Biochemist: What surface of the target does this nanobody cover?

Structural biologist: The modelled site is a patch of loops and short stretches of strand on catechol-2,3-dioxygenase from Paenibacillus aquistagni. Every structure and every effect on binding here is computed, not measured.

Biochemist: The target sequence is: MLKIQHVHLLTDHLAKLEEFYGTQFGLPIVERQSQSFTVKAGRSYLTFSSTHISGDNPYYHFAFDIPSNKIKDAKSWLQSKAISLNVLPNHSVEFVSSSWNSTSIYFYDPAGNIVELIARHDLRNERDTSFNANHLLSISELGIVVPDVVGVTERLTRELSIQVYKGSVTENFAALGSVEGLLIFSEYDRVWLGSNKPARYFKTEVQLEGVRTGSYTISDLPYFLVCR

The starting nanobody is: QVQLVESGGGLVQAGGSLRLSCAASGYTVSKGFMGWFRQAPGKEREGVAAMLSGPGETLYADSVKGRFTISRDKGKNTVYLQMDSLKPEDTATYYCAAPRIGAEGFTYAHWGQGTQVTVSS

Predicted complex (target, then binder):
Amino acid sequence: MLKIQHVHLLTDHLAKLEEFYGTQFGLPIVERQSQSFTVKAGRSYLTFSSTHISGDNPYYHFAFDIPSNKIKDAKSWLQSKAISLNVLPNHSVEFVSSSWNSTSIYFYDPAGNIVELIARHDLRNERDTSFNANHLLSISELGIVVPDVVGVTERLTRELSIQVYKGSVTENFAALGSVEGLLIFSEYDRVWLGSNKPARYFKTEVQLEGVRTGSYTISDLPYFLVCR
Amino acid sequence: QVQLVESGGGLVQAGGSLRLSCAASGYTVSKGFMGWFRQAPGKEREGVAAMLSGPGETLYADSVKGRFTISRDKGKNTVYLQMDSLKPEDTATYYCAAPRIGAEGFTYAHWGQGTQVTVSS
């Protein structure tokens, strides 16, 4: 089953992101360098590095797994930290997917990343303790922007031996992987769910496990996918 | 300069059907989300249906679920609301709406002028 082991993204708000994920959220900082930091979210690692281009303002979509029973507690936890939840078109803050059997909430971090907390009701990971940083169990989803979603889907399912998740493929969206971790492919300019922000190309490196070993690129796009 | 123009409203008997259209310019309906809203006299505007940007990602108010269907036509840059099994309580002015792309937050910024739907018993 596909799992997301490590995600490496760019930011022009490095110090604010370190404070947000390390101090405010309380995720362990496992590595710090002059132009980067890495936090641990359960079994996954998240690294941000400074962009060398001032004003570039990179932003991404990614999700953390939370225990399947913890959406309400996660909402309260974010509110206690003065983090506003993004409101969906139906005036709810929760997105409930019957096809994925999941419930999600969305917010922005200080760099404008679209961050999602997702409870996947197909997982047996309930917790009875108060919600805290240890309930960010892994990186569950990573958004990757491509010009040809169908073509990338056909190529990567063959080359990486990964599956389309629950039939989730259209000409502008695809989900590849498993309930344990998904690569979310979006066409350029498509608005990310949970936001008003369009999908854009920004440098992305990801380390995967549970698929064919190798290094993979997508055309001339600034993406590096590594499976170990 | 987003412009949204609704059409297809009218008078229909209970149990009948109507199809509303929302033609958009300055906004690409296949890449963003769109919502249908309605407002009856003396009531607050309420969300009816929304088409989100992912596959099969549609939202409906409980009062219309199973009776109304939202869809879109990429080639015509138009969103539709198919309304079946209409009831007198569906009588309202119907609006389509779109968010401002690239803005922080989830506010609908662009609204059509509305089209009247009247359902008689």

Numbering is sequential along each chain, without an antibody scheme. Each mutant is made from, and compared with, the best design so far, the incumbent. What do Pro55→Ile in the binder's CDR2 and Glu104→Val and Tyr108→Phe in CDR3 do?

Structural biologist: They are predicted to impair binding. Neither the start nor this mutant has a reliable placement on the target, so contacts cannot explain why.

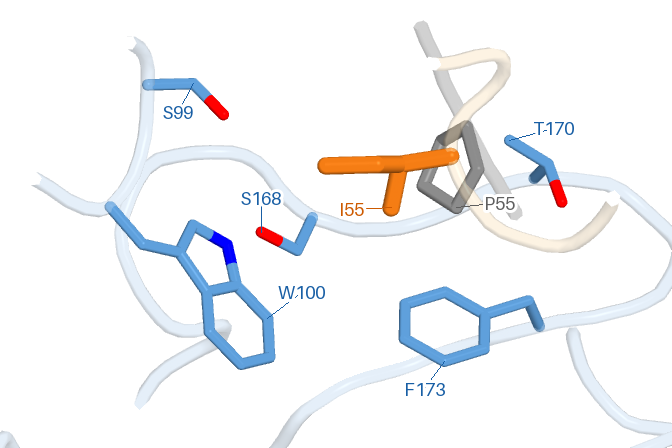
Pro55→Ile near target Trp100 and Phe173, with the old side chain gray, the new one orange and target residues blue. These views use one predicted model apiece and draw its polar contacts as dashes; only those that persist from model to model count as bonds in the text.

Biochemist: What about Phe33→Leu in CDR1, with Pro99→Leu and Arg100→Trp in CDR3?

Structural biologist: That mutant is less likely to bind, by the model. The added hydrophobicity produces no settled pose.

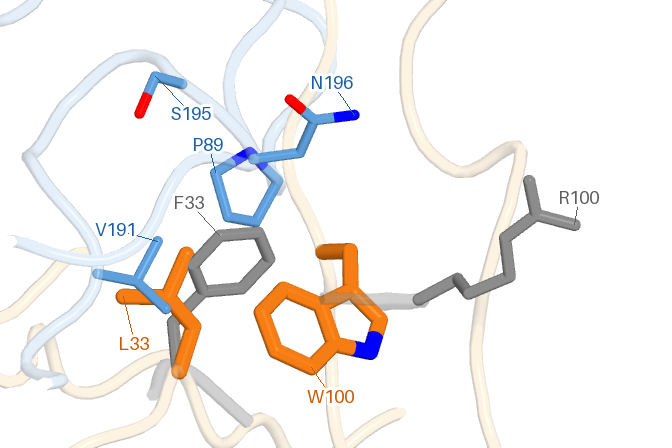
Phe33→Leu and Arg100→Trp with target Pro89, Val191 and Asn196.

Biochemist: And Ile101→Tyr alone, in CDR3?

Structural biologist: The larger, aromatic side chain is predicted to impair binding, and placement stays uncertain.

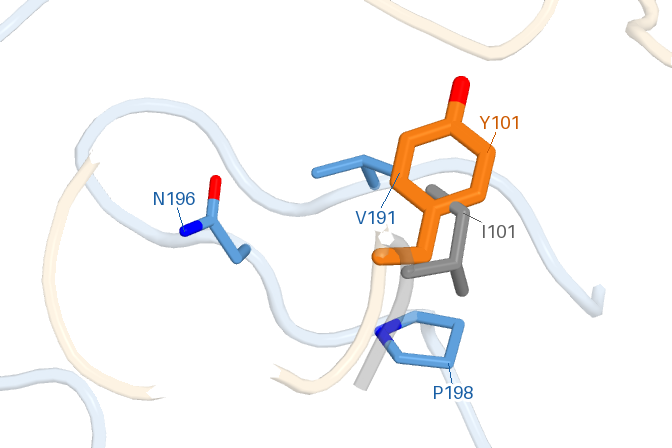
Ile101→Tyr with target Val191, Asn196 and Pro198.

Biochemist: Phe33→Leu with Ser53→Gly in CDR2?

Structural biologist: Trimming both side chains makes binding less likely in the model, again without interpretable contacts.

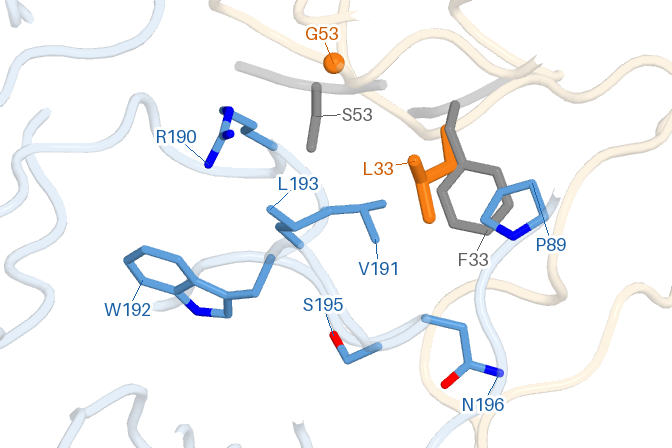
Ser53→Gly and Phe33→Leu with target Pro89, Arg190, Val191 and Leu193.

Biochemist: Lys31→Trp in CDR1?

Structural biologist: Exchanging a flexible cation for a bulky ring is predicted to impair binding. No dependable pose emerges, and the start remains the incumbent.

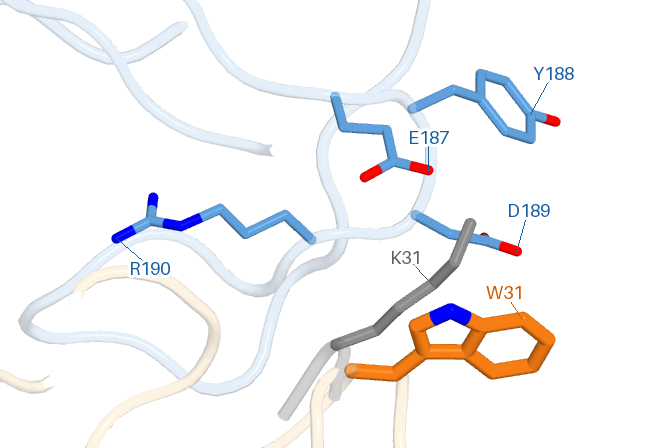
Lys31→Trp with target Glu187 through Arg190.

Biochemist: How about Phe33→His with Phe106→Leu in CDR3?

Structural biologist: The pair is predicted to improve binding and is carried forward. A defined pose appears. Binder His33 lies against target Pro89, Val191 and Leu193 and hydrogen-bonds to the Ser195 backbone, while binder Leu106 covers target Val87, Leu88 and Pro89. Histidine offers a hydrogen bond that phenylalanine and leucine cannot, which may matter, although neither change is tested alone.

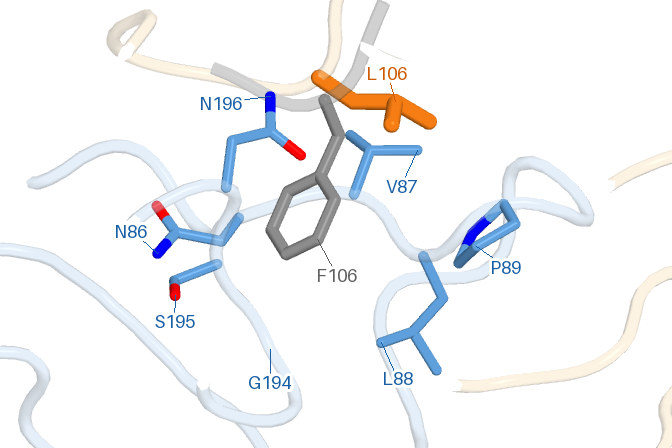
Phe106→Leu with target Val87, Leu88, Pro89 and Asn196.

Biochemist: What follows from Glu57→Tyr in CDR2, Arg100→Lys and the reversal Leu106→Phe?

Structural biologist: Together they are predicted to stabilize the complex, giving a new incumbent. Binder Tyr57 reaches target Leu193 as well as Phe95, and a ring plausibly suits that nonpolar patch better than a carboxylate. Binder Lys100, like the arginine, only grazes target Asn196. The restored Phe106 meets target Val87, Leu88 and Gly194. Binder Leu59 picks up target Leu88 and Pro89, though His33 and Ile101 on the binder lose some packing.

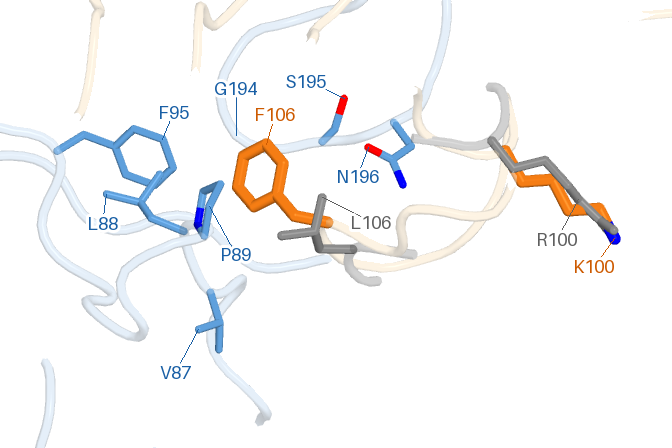
Leu106→Phe and Arg100→Lys with target Val87, Leu88, Gly194 and Asn196.

Biochemist: His33→Val, Tyr57→Met and, in CDR3, Ala103→Thr?

Structural biologist: These are predicted to destabilize the complex. Binder Thr103 gains hydrogen bonds to target Asn196, and the methionine adds target Phe173. But the valine rests on target Pro89, giving up histidine's contact with Val191 and its bond to Ser195. Those losses may outweigh the gains.

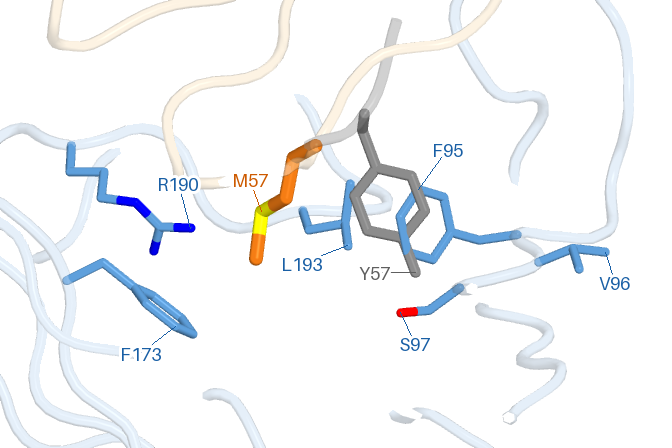
Tyr57→Met with target Phe95, Val96, Phe173 and Leu193.

Biochemist: Leu52→Arg and Leu59→Ile in CDR2, with Gly105→Ala in CDR3?

Structural biologist: Binding becomes far less likely, by the model, and the pose is no longer reliable. In the incumbent, Leu52 sits against target Pro89, Phe95 and Leu193, probably a poor place for a charge. Binder Leu59 touches target Leu88 and Pro89, and the glycine's backbone bonds to target Asn196, so any of the changes could contribute.

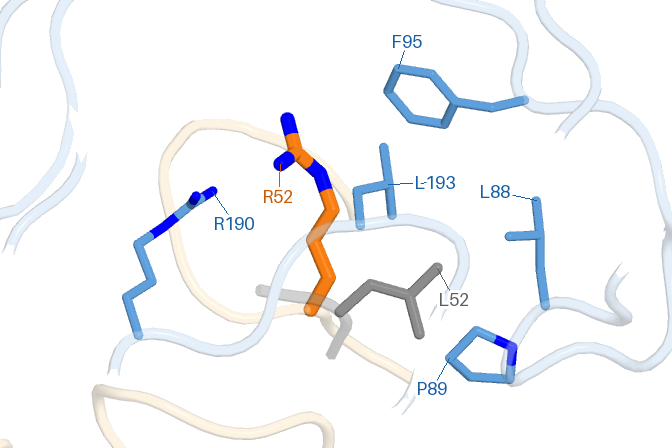
Leu52→Arg with target Pro89, Phe95, Arg190 and Leu193.

Biochemist: What does Lys31→Trp do on this incumbent, alongside Ala103→His?

Structural biologist: The combination is predicted to impair binding severely, leaving no trustworthy placement. Binder Lys31 forms a salt bridge with target Glu187 and a hydrogen bond to the Tyr188 backbone, whereas binder Ala103 hardly reaches the target. Tryptophan cannot supply that charge, and it also fares worse as a lone change, but the histidine may share the blame.

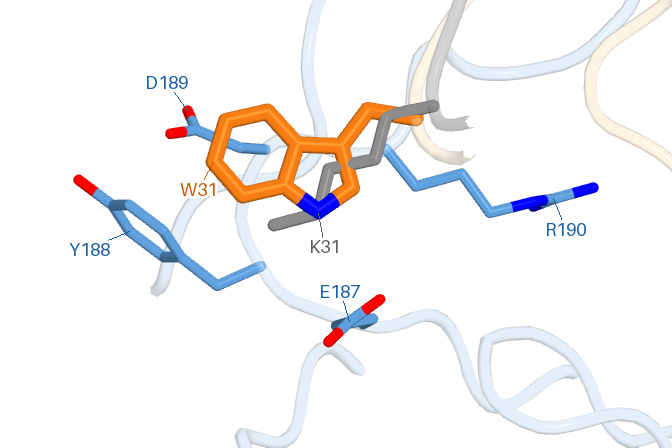
Lys31→Trp beside target Glu187, Tyr188, Asp189 and Arg190.

Biochemist: Gly105→Pro and Thr107→Arg, both in CDR3?

Structural biologist: This mutant is more likely to bind, by the model, and becomes the incumbent. Both new residues merely brush target Asn196, and glycine's backbone bond to it is gone. Elsewhere, binder Tyr57 gains a hydrogen bond to the target's Val96 backbone, binder Glu104 forms a salt bridge with target Lys197, and binder Phe106 leaves target Val87 and Leu88 for Asn196. The benefit may be indirect, perhaps from proline restricting the loop.

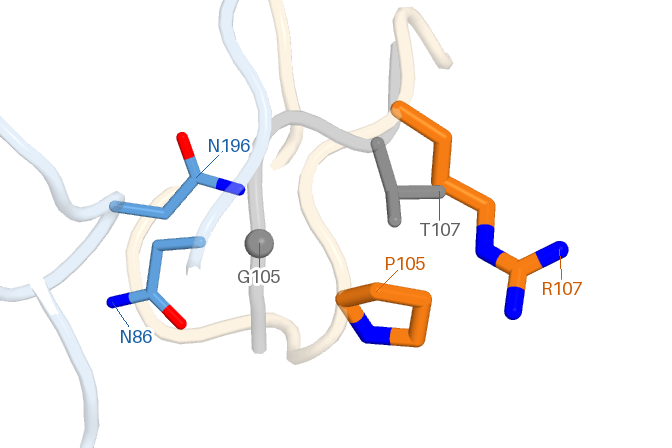
Gly105→Pro and Thr107→Arg with target Asn86 and Asn196.

Biochemist: And Ser53→Asp with Phe106→Leu?

Structural biologist: They are predicted to destabilize the complex greatly. Aspartate gains a salt bridge to target Arg190 but loses serine's hydrogen bond to the Val191 backbone. Leucine gives up phenylalanine's contact with target Pro89, and binder Tyr57 loses its bond to target Val96. Since Leu106 features in an earlier improvement, aspartate is the likelier cause, though the surroundings now differ.

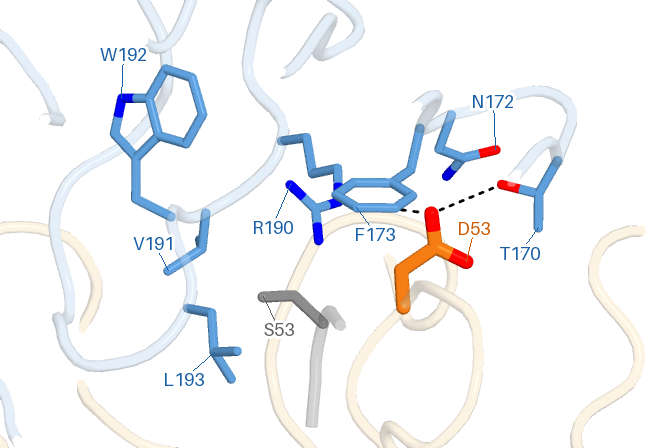
Ser53→Asp with target Arg190, Val191 and Leu193.

Biochemist: Pro55→Gly by itself?

Structural biologist: It is predicted to improve binding greatly, and it is kept. Proline rests on target Phe173, while glycine makes no lasting contact. Its neighbours gain, however: binder Ser53 bonds to the target's Leu193 backbone, and the backbone of binder Gly54 to target Asn172. Glycine's flexibility probably lets CDR2 settle differently, which seems to outweigh losing the salt bridges from binder Lys31 and Lys74 to target Glu187 and Glu171.

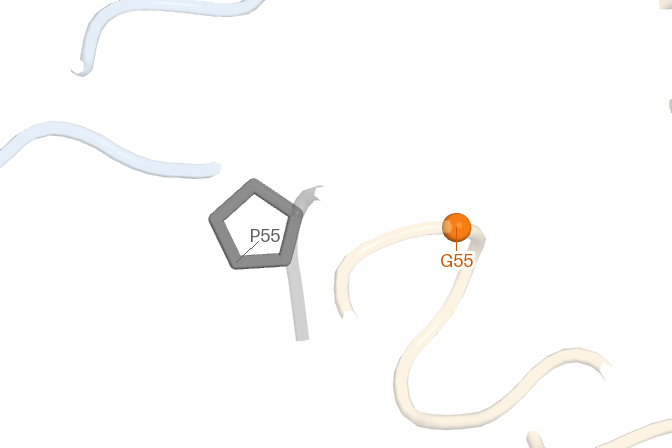
Pro55→Gly, with the old binder laid onto the new pose.

Biochemist: What happens with Lys31→Asp and Ile101→Trp?

Structural biologist: The model makes this mutant far less likely to bind. Aspartate keeps the backbone bond to target Val191 but puts negative charge beside Glu187 and Asp189, suggesting repulsion. Tryptophan retains isoleucine's contacts with target Val191 and Pro198 and adds Asp189, so its share is unclear.

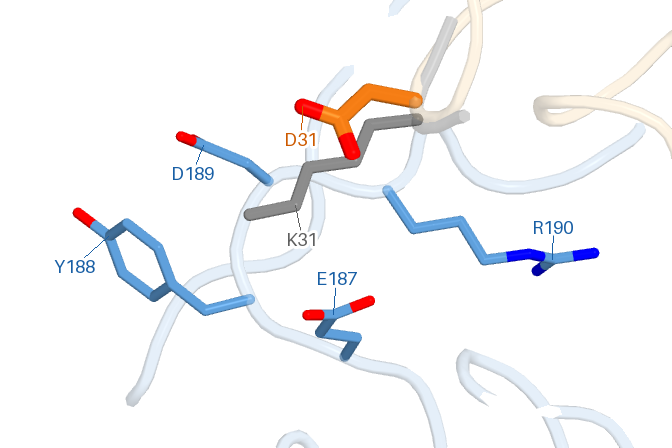
Lys31→Asp with target Glu187, Asp189 and Arg190.

Biochemist: Gly54→Tyr, in CDR2?

Structural biologist: That is predicted to impair binding sharply. The ring lands on target Phe173, while the bonds from binder Gly54 and Ser53 to target Asn172 and Leu193 vanish. The binder's Lys31 and Lys74 salt bridges return, although its Arg72 loses one to target Glu171. This resembles the arrangement with Pro55, suggesting that the loop's hydrogen bonds matter more than covering Phe173.

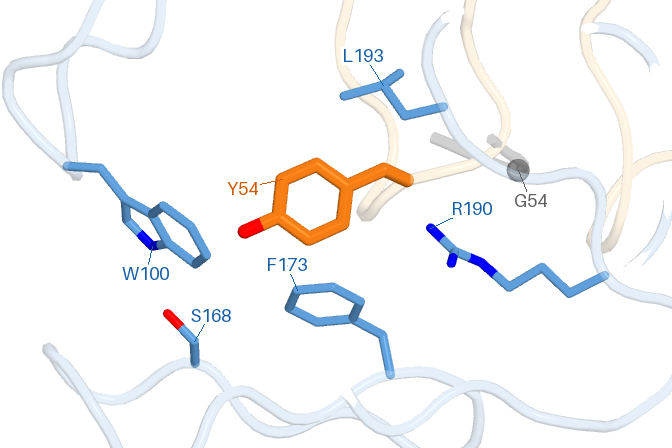
Gly54→Tyr with target Phe173, Arg190 and Leu193, the old binder laid onto the new pose.

Biochemist: Tyr57→Ile together with Phe106→His?

Structural biologist: A large destabilization of the complex is predicted. Isoleucine keeps target Phe95 and Leu193 but loses Leu88 and Val96, and it has no hydroxyl for the backbone bond. Histidine stays on target Pro89 and exchanges Asn196 for Val87 and His91. Either change could be responsible.

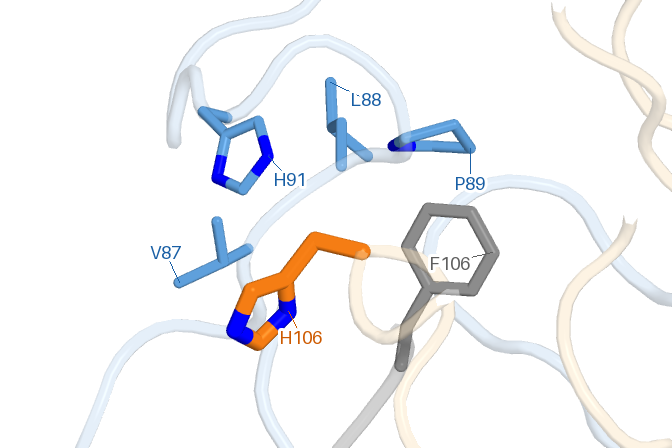
Phe106→His with target Val87, Pro89 and His91, the old binder laid onto the new pose.

Biochemist: Ser53→Arg and Glu104→Asp?

Structural biologist: They are predicted to impair binding heavily, and the placement becomes uncertain. Binder Ser53 bonds to the target backbone at Val191 and Leu193, where arginine is probably too large. Binder Glu104 hydrogen-bonds to the target's Tyr108, which a shorter aspartate might not reach.

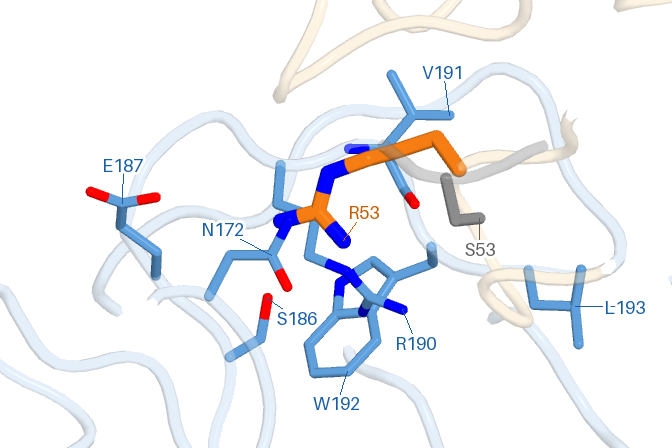
Ser53→Arg with target Arg190, Val191 and Leu193, the mutant laid onto the earlier design's pose.

Biochemist: Which design comes out best overall?

Structural biologist: The one carrying Phe33→His, Pro55→Gly, Glu57→Tyr, Arg100→Lys, Gly105→Pro and Thr107→Arg. By the model, it is far more likely to bind than the start, and its interface is confidently predicted.

Its sequence is: QVQLVESGGGLVQAGGSLRLSCAASGYTVSKGHMGWFRQAPGKEREGVAAMLSGGGYTLYADSVKGRFTISRDKGKNTVYLQMDSLKPEDTATYYCAAPKIGAEPFRYAHWGQGTQVTVSS

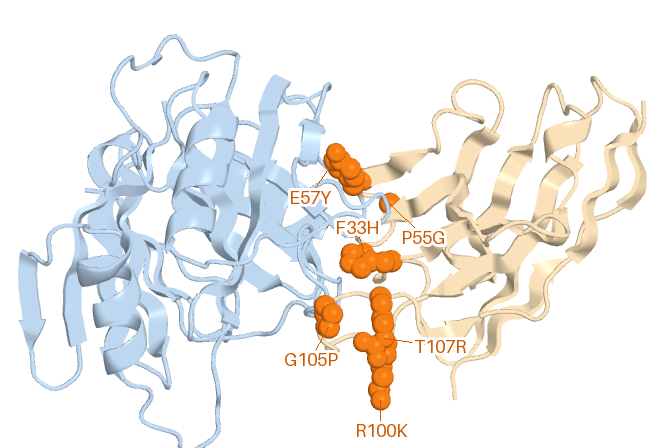
The whole final complex, with the target pale blue, the binder pale orange and side chains that differ from the start as orange spheres.

Biochemist: So what does this target want from a binder?

Structural biologist: The predictions favor hydrogen bonds to the target backbone between Tyr188 and Ser195. The binder supplies them with a positive Lys31 near the target's acidic residues, a polar ring at His33 and a small hydroxyl side chain at Ser53, with glycines at 54 and 55 apparently letting CDR2 fit.

They also favor nonpolar cover for target Leu88, Pro89, Phe95 and Leu193, provided by binder Leu52, Leu59, Phe106 and Tyr57, the last also bonding to the target's Val96 backbone. The CDR3 backbone holds target Asn196, while binder Glu104 reaches target Tyr108.

They disfavor tryptophan at binder position 31 and tyrosine at 54. On the less direct evidence of combined changes, they also disfavor an acid at 31, charge at 52 or 53, and losing the ring at 57. An extra salt bridge or nonpolar contact seems poor compensation when it costs those bonds to the target's backbone.